User: The target is an Hpt domain-containing protein from Mariprofundus sp. NF, or possibly one domain of it: MREGVVAGMDSGLTTSALLDDEKLASLFTMIRAPGKREQLICAFESSGSEHVEKLKLAVAQNDREAFFKRLHSLKGSAGTMALCGLVAICSLREDDEHPLTVSQMSTCAKVVEEVYQHSCSLLRDYQKSSVL

The starting binder is an antibody Fv: VH: EVKLVESGGGLVKPGGSLKLSCAASGFTLRSYDMSWVRQTADKRLEWVASITKYGYPSYSGSVKGRFTISRDIARNILYLQMSSLRSEDTAMYYCARGSLNSGALEYWGQGTLVTVSA VL: DVVVTQTPLSLPVSLGDQASISCRSSQSLQFLNISNNLEWYLQKPGQSPKLLIYKVSNRASGVPDRFSGSGSGTDFTLKISRVEAEDLGVYYCFQRILFTGTFGGGTKLEIK

Here is the predicted structure of the unmutated complex.
């Protein structure tokens, strides 16, 4: 969910629209033990790190099937953590008539890694604010 | 009035370190994305690093692992810690403030010169 | 890596002429679901760079309407409809990619 977009503005992903605060708050409703929230964030960081590394490997091996499989897996993980920005960038679809080039897949993997890293930072910042 | 003032430039040997400062006034660093951009003698511009308003940094490939962008929110100062300096890092270093609506660099300081020479 | 190329490197003009500067990215970013953030900057002699255009075609505050930006995909253009003496300097495009970005090599606008 994008924050505060004025009608008629560009609807593409920006750096200010990476986390759905309301959805994350809903996920963390009833979770009062600090260790439980930490476990959820750590699980995402671990699985997401693996997905990003395997995405980069798929690019290096020119393995298109693995590339889109890892995007799909990362999209699912991001969705459960309300990381709407990472979901958006991982929702890339290949047009059968105009398949992505290796260069485009490489660029995508770099952008995904950047968004993933910023998303992890946002989750940690949210955790600190929620404790207070 | 928005104002950005860089300092801390100077002459340094290859392999050395230097910390640049950018004193901001007229706004709070907490509310804006900030960037460092450098200009070499041939007038080429290169984006070096940015830090989002929520504190997460990004780096160009040429400086990743050697430079660290950071902020002191209380003093309203942006920093660039440079390590393992090379002759290619010789440039005028500008700090710049990104706009709220696009991130485009609306305000720039006057720059501080870094010279890396044996 | 995305490479951004500007042409021409030098653009001599007479006052009152139209000037056109081209910026080309090595690949289109339209396949990604991100905002299209191509920017133009002018650095006048002895000054810091100044924002002219953001998001391809939007003029920054205080920029005269003789400046216009256009383009999509890999090809972007800055036009100056009637060049004035204060327009002299080096023009740079910048392809923003969310948290990162790449400058073009610059185009020096000079009076014949």
């Amino acid at each position: 969910m994008r924050e505060g977009v004025v009608a008629g503005m560009d609807s593409g992903l920006t750096t200010s629209a990476l986390l759905d605060d309301e959805k994350l708050a809903s996920l963390f409703t009833m979770i009062r033990a600090p260790g439980k929230r930490e476990q959820l964030i750590c699980a995402f960081e671990s699985s997401g790190s693996e997905h990003v590394e395997k995405l980069k490997l798929a690019v290096a091996q020119n393995d298109r099937e693995a590339f889109f499989k890892r995007l799909h897996s990362l999209k699912g993980s991001a969705g459960t953590m309300a990381l709407c920005g990472l979901v958006a960038i991982c929702s890339l679809r290949e047009d059968d008539e105009h398949p992505l080039t290796v260069s485009q897949m490489s660029t995508c993997a770099k952008v995904v890694e950047e968004v993933y890293q910023h998303s992890c930072s946002l989750l940690r910042d949210y955790q600190k604010s929620s404790v207070l | 009035e928005v104002k950005l003032v860089e300092s801390g430039g100077g002459l340094v040997k290859p392999g050395g370190s230097l910390k640049l400062s950018c004193a901001a006034s007229g706004f709070t660093l907490r509310s804006y994305d900030m960037s460092w951009v450098r200009q070499t003698a041939d007038k080429r511009l290169e984006w070096v690093a940015s830090i989002t308003k929520y504190g997460y940094p990004s780096y160009s490939g040429s400086v990743k692992g050697r430079f660290t962008i950071s902020r002191d929110i209380a003093r309203n100062i942006l920093y660039l810690q440079m390590s393992s300096l090379r002759s290619e890092d010789t440039a005028m270093y500008y700090c710049a403030r990104g706009s709220l609506n696009s991130g485009a660099l609306e305000y720039w300081g006057q720059g501080t010169l870094v010279t890396v020479s044996a | 890596d995305v490479v951004v190329t500007q042409t021409p490197l030098s653009l001599p003009v007479s006052l009152g002429d139209q000037a056109s500067i081209s910026c080309r990215s090595s690949q289109s970013l339209q396949f990604l679901n991100i905002s299209n953030n191509l920017e133009w900057y002018l650095q006048k002699p002895g000054q810091s760079p100044k924002l002219l255009i953001y998001k391809v075609s939007n003029r920054a505050s205080g920029v005269p309407d003789r400046f216009s930006g256009s383009g999509s995909g890999t090809d972007f253009t800055l036009k100056i409809s009637r060049v004035e003496a204060e327009d002299l300097g080096v023009y740079y495009c910048f392809q923003r990619i969310l948290f990162t970005g790449t400058f073009g090599g610059g185009t020096k606008l000079e009076i014949k």

Where does it sit?

Reply: Against the helices bearing target Ile89 and Gln104 to Leu122, and beside the loop around target Leu13. Every structure and binding effect here comes from computation, with no measurement behind it.

Numbering is sequential along each chain. Binder residues are marked heavy or light, and all others are the target's. Each candidate is compared with the reference, the best design so far.

User: Light Leu98, in CDR-L3, rests against Leu13, Thr14 and Thr15. Does L98G favour binding or disfavour it?

Reply: Neither, the predictions suggest, so the reference stays. Glycine only grazes Leu13, Val111 and Glu114, but heavy Thr52 and Tyr54 now meet Thr15, which may compensate.

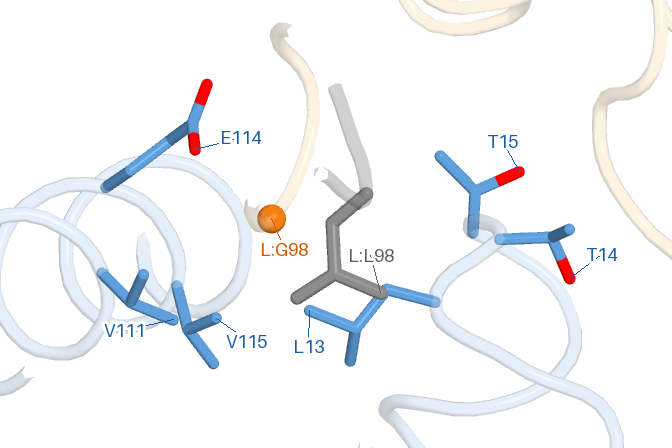
Light L98G near Leu13, Thr15 and Val111, with the old side chain gray, the new one orange and target residues blue. Dashes in these pictures mark polar contacts in a single prediction; some don't hold up in repeat predictions, and the text doesn't count them.

User: Light Asn33, in CDR-L1, hydrogen-bonds to Leu13, backbone to backbone. Should I expect N33F to boost binding?

Reply: No, expect a decline. The backbone bond survives, but the binder shifts and light Phe99 leaves Val115. The ring gains no packing of its own, so it may merely disturb the loop.

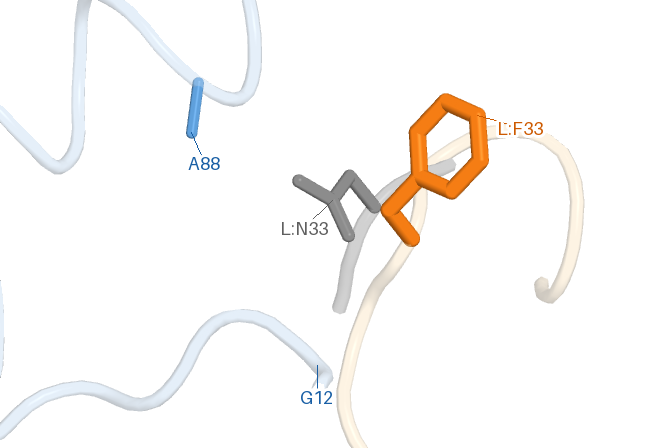
Light N33F near Gly12 and Ala88.

User: Heavy Pro57, in CDR-H2, just brushes His118. Would P57Q be worth keeping?

Reply: Not especially; predicted binding hardly changes. Glutamine finds no lasting partner. As the binder shifts, heavy Arg30 gains a salt bridge to Asp125 while light Asp1 loses one to Lys110, perhaps part of an even trade.

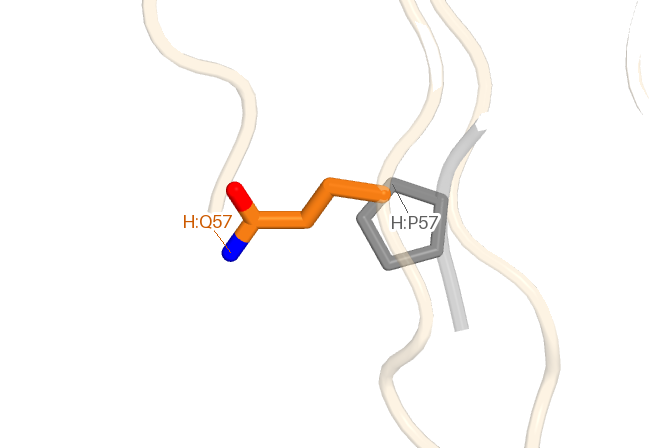
Heavy P57Q, with no target residue close enough to draw.

User: Light Ser35, in CDR-L1, hydrogen-bonds to Asp10 and, through its backbone, to Leu13. Is binding gained or reduced with S35Y?

Reply: Reduced, in the prediction. Tyrosine lies against Val111 in a shifted pose, and those hydrogen bonds vanish. It is probably too bulky to fit closely against the target loop.

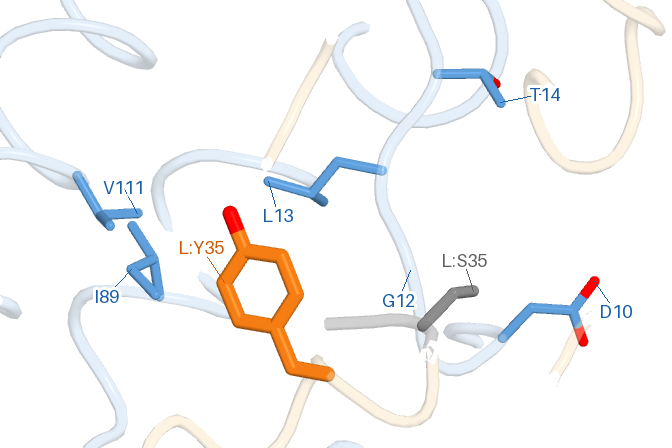
Light S35Y near Asp10, Leu13 and Val111.

User: Return to light Leu98, against Leu13, Thr14 and Thr15. Characterise the effect of L98E.

Reply: Very unfavourable: predicted binding suffers heavily. The binder cannot be placed reliably, so there are no new contacts to interpret. Since glycine is tolerated in this reference, the likely trouble is burying a charge beside Leu13.

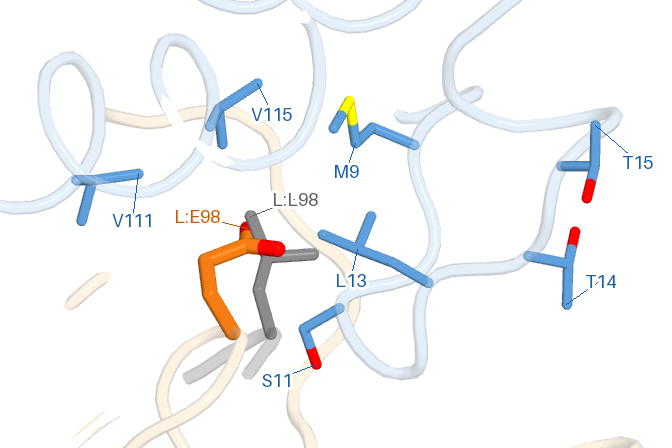
Light L98E near Leu13, Thr14 and Thr15.

User: Heavy Asn101, in CDR-H3, has no stable target contact. Does N101Y favour binding or disfavour it?

Reply: It is predicted to favour it, and this candidate becomes the reference. The tyrosine only skims Thr14, too little to explain the gain. The benefit may come from a shifted pose, which sets heavy Tyr54 against His118, Ser121 and Asp125, although light Asp1 and Gln27 lose polar bonds.

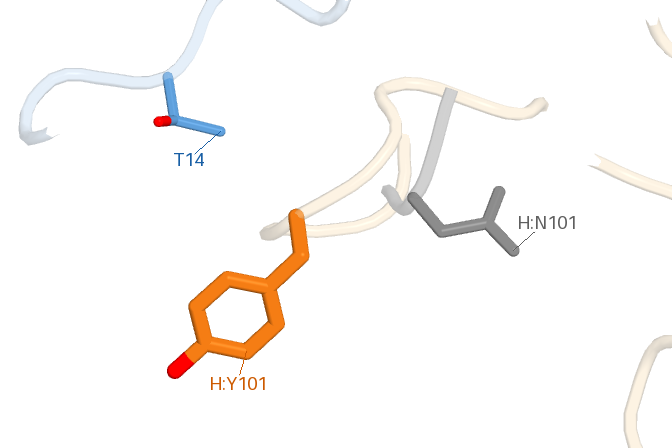
Heavy N101Y near Thr14.

User: Light Asn37, in CDR-L1, hydrogen-bonds to the backbone and side chain of Ser11. Should I expect N37A to boost binding?

Reply: No, expect a steep decline. Alanine's methyl cannot form those bonds, and it loses touch with the target. The binder moves and heavy Tyr54 leaves His118, suggesting that the amide helps hold the whole pose.

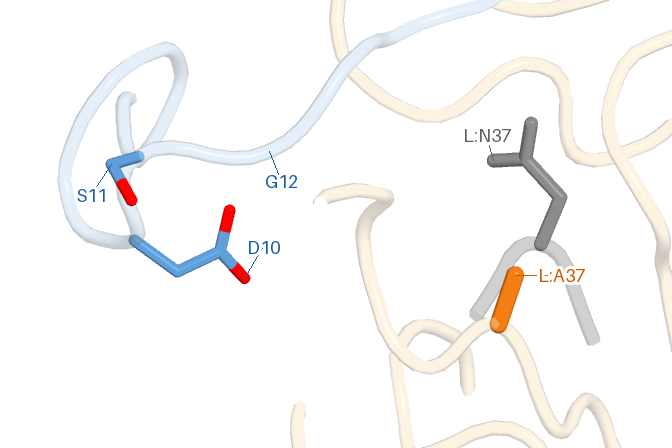
Light N37A near Asp10, Ser11 and Gly12.

User: In this reference, the backbone of light Ser35 hydrogen-bonds to Met9 and Ser11. Would S35G be worth adopting?

Reply: No, computed binding falls sharply. Glycine has only faint contact with Asp10, Ser11 and Gly12, and the pose shifts. Its flexibility may loosen the backbone geometry those bonds need.

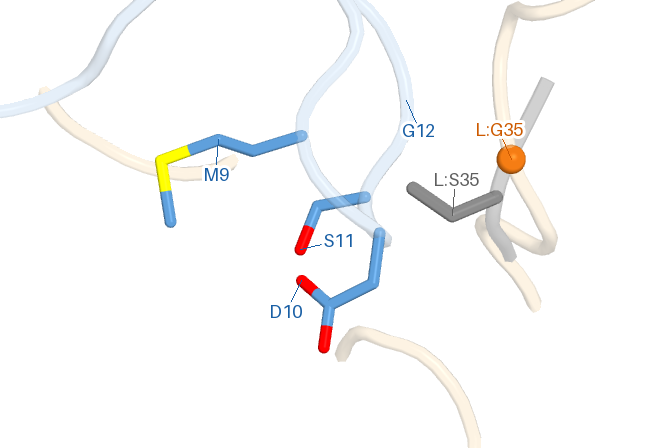
Light S35G near Met9, Asp10 and Ser11.

User: Light Leu98 now nestles against Leu13 and Val111. Is binding gained or reduced with L98G here?

Reply: Greatly reduced, as modelled. Glycine again only grazes Leu13, Val111 and Glu114, but this time the binder shifts and heavy Tyr54 leaves His118 and Ser121. Leucine apparently supports this pose by filling a hydrophobic patch, so a previously harmless change becomes costly.

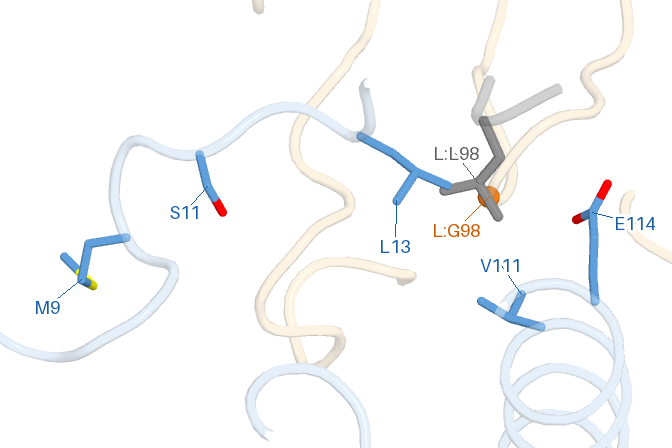
Light L98G near Leu13, Val111 and Glu114.

User: Light Ser35 still has its backbone bonds to Met9 and Ser11. Characterise the effect of S35R.

Reply: Strongly unfavourable for predicted binding. Arginine leans on Gly12, loses those bonds and forms no salt bridge with Asp10. Heavy Tyr54 also slips off His118 and Ser121. As with tyrosine, bulk is a plausible cause.

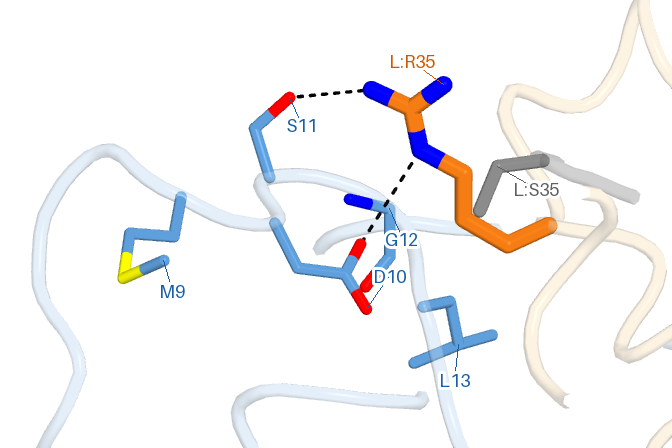
Light S35R near Met9, Ser11 and Gly12.

User: Heavy Arg30, in CDR-H1, forms a salt bridge with Asp125 and a hydrogen bond with Ser129. Does R30A favour binding or disfavour it?

Reply: It disfavours it markedly in the prediction. Alanine makes no lasting contact, while the pose holds. That points to the lost charge pairing and hydrogen bond as the cost.

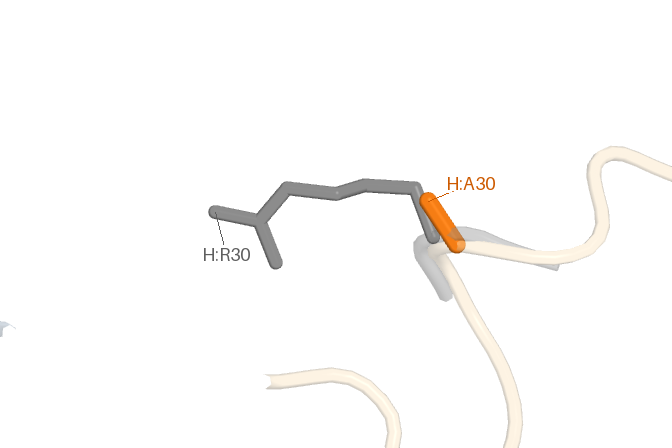
Heavy R30A, with the old binder laid onto the new pose and no target residue close enough to draw.

User: Light Phe31, in CDR-L1, lies against Leu100, Gln104 and Thr107. Should I expect F31G to boost binding?

Reply: No, expect a large drop. Glycine scarcely reaches Leu92 and Leu100, and the binder adopts a different pose. The broad nonpolar ring probably anchors this edge of the interface.

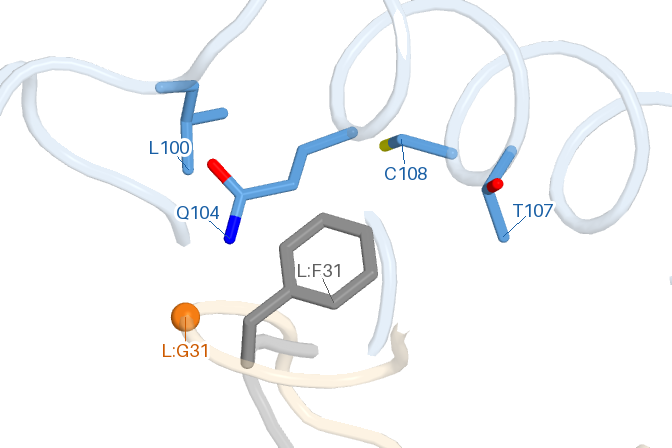
Light F31G near Leu100, Gln104 and Thr107.

User: Heavy Lys53, in CDR-H2, rests on Thr15 and hydrogen-bonds to it. Would K53R be worth keeping?

Reply: Yes, predicted binding improves, and it joins heavy N101Y in the reference. Arginine keeps the charge and the hydrogen bond. The pose adjusts so that heavy Asp33 also bonds to Thr15 and heavy Tyr54 settles against it. That fuller enclosure may explain the gain.

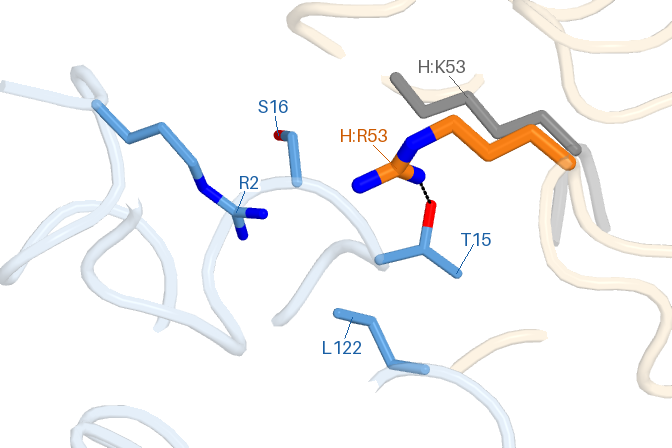
Heavy K53R near Thr15, Ser16 and Leu122.

User: Light Ser35 now only brushes Asp10, Ser11 and Gly12. Is binding gained or reduced with S35G this time?

Reply: Neither; predicted binding is about the same, and the reference keeps serine. Glycine skims Met9 and Gly12, while light Ile34 and Lys55 gain hydrogen bonds to the target loop's backbone. With serine's own bonds already absent, there seems little to lose.

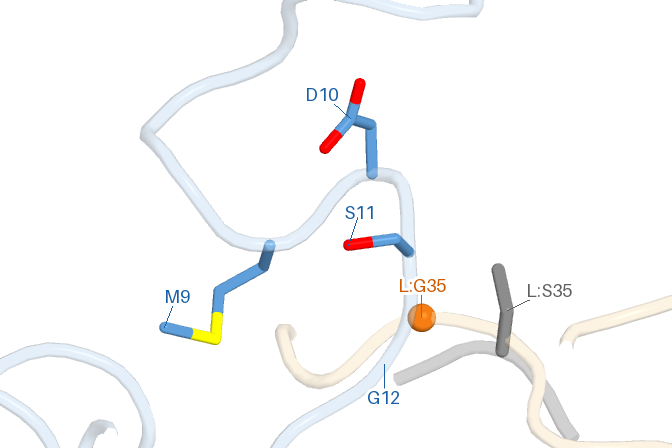
Light S35G near Met9 and Gly12.

User: Heavy Tyr54, in CDR-H2, contacts Thr15, His118, Ser121, Leu122 and Asp125, with hydrogen bonds to His118 and, through its backbone, Ser121. Characterise the effect of Y54K.

Reply: Highly unfavourable: modelled binding suffers badly. Lysine only just reaches Asp125, the pose shifts, and heavy Asp33 and Arg53 lose Thr15. A slender, charged chain apparently cannot replace a ring spanning loop and helix.

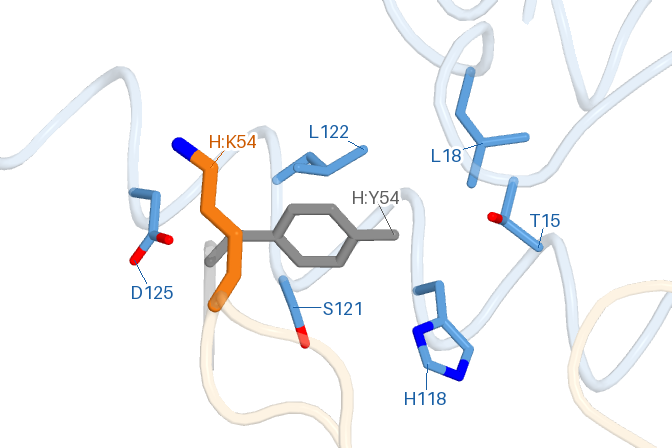
Heavy Y54K near Thr15, His118 and Asp125.

User: Which design is best overall?

Reply: The one carrying heavy K53R/N101Y, with a confidently modelled interface and far better predicted binding than the start: VH: EVKLVESGGGLVKPGGSLKLSCAASGFTLRSYDMSWVRQTADKRLEWVASITRYGYPSYSGSVKGRFTISRDIARNILYLQMSSLRSEDTAMYYCARGSLYSGALEYWGQGTLVTVSA VL: DVVVTQTPLSLPVSLGDQASISCRSSQSLQFLNISNNLEWYLQKPGQSPKLLIYKVSNRASGVPDRFSGSGSGTDFTLKISRVEAEDLGVYYCFQRILFTGTFGGGTKLEIK

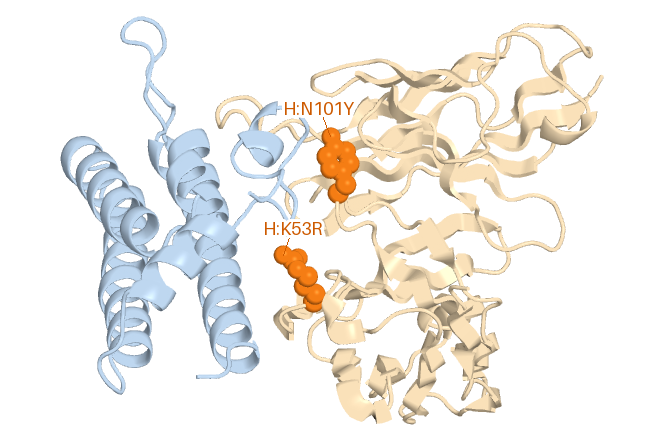
The whole final complex, with the target pale blue, the binder pale orange and side chains that differ from the start as orange spheres.

User: What does this target want from a binder?

Reply: The predictions favour aromatic and hydrophobic anchors: heavy Tyr54 between Thr15 and the His118 helix, light Phe31 against Leu100, and light Leu98 against Leu13 and Val111. Heavy Tyr56 and light Leu32 and Phe99 add packing, though no candidate tests them.

They also favour arginine at heavy 53, bonding to Thr15, and tyrosine at heavy 101, probably for its effect on the pose. Heavy Arg30 near Asp125 and light Asn37 near Ser11 look worth retaining, though their value appears in an earlier reference and neither is a clear contact in the final one.

They disfavour phenylalanine at light 33, bulk at light 35, a negative charge at light 98, and loss of the ring at light 31 or heavy 54. Glycine at light 35 or 98 is tolerated only in some references, so it needs rechecking whenever the pose moves.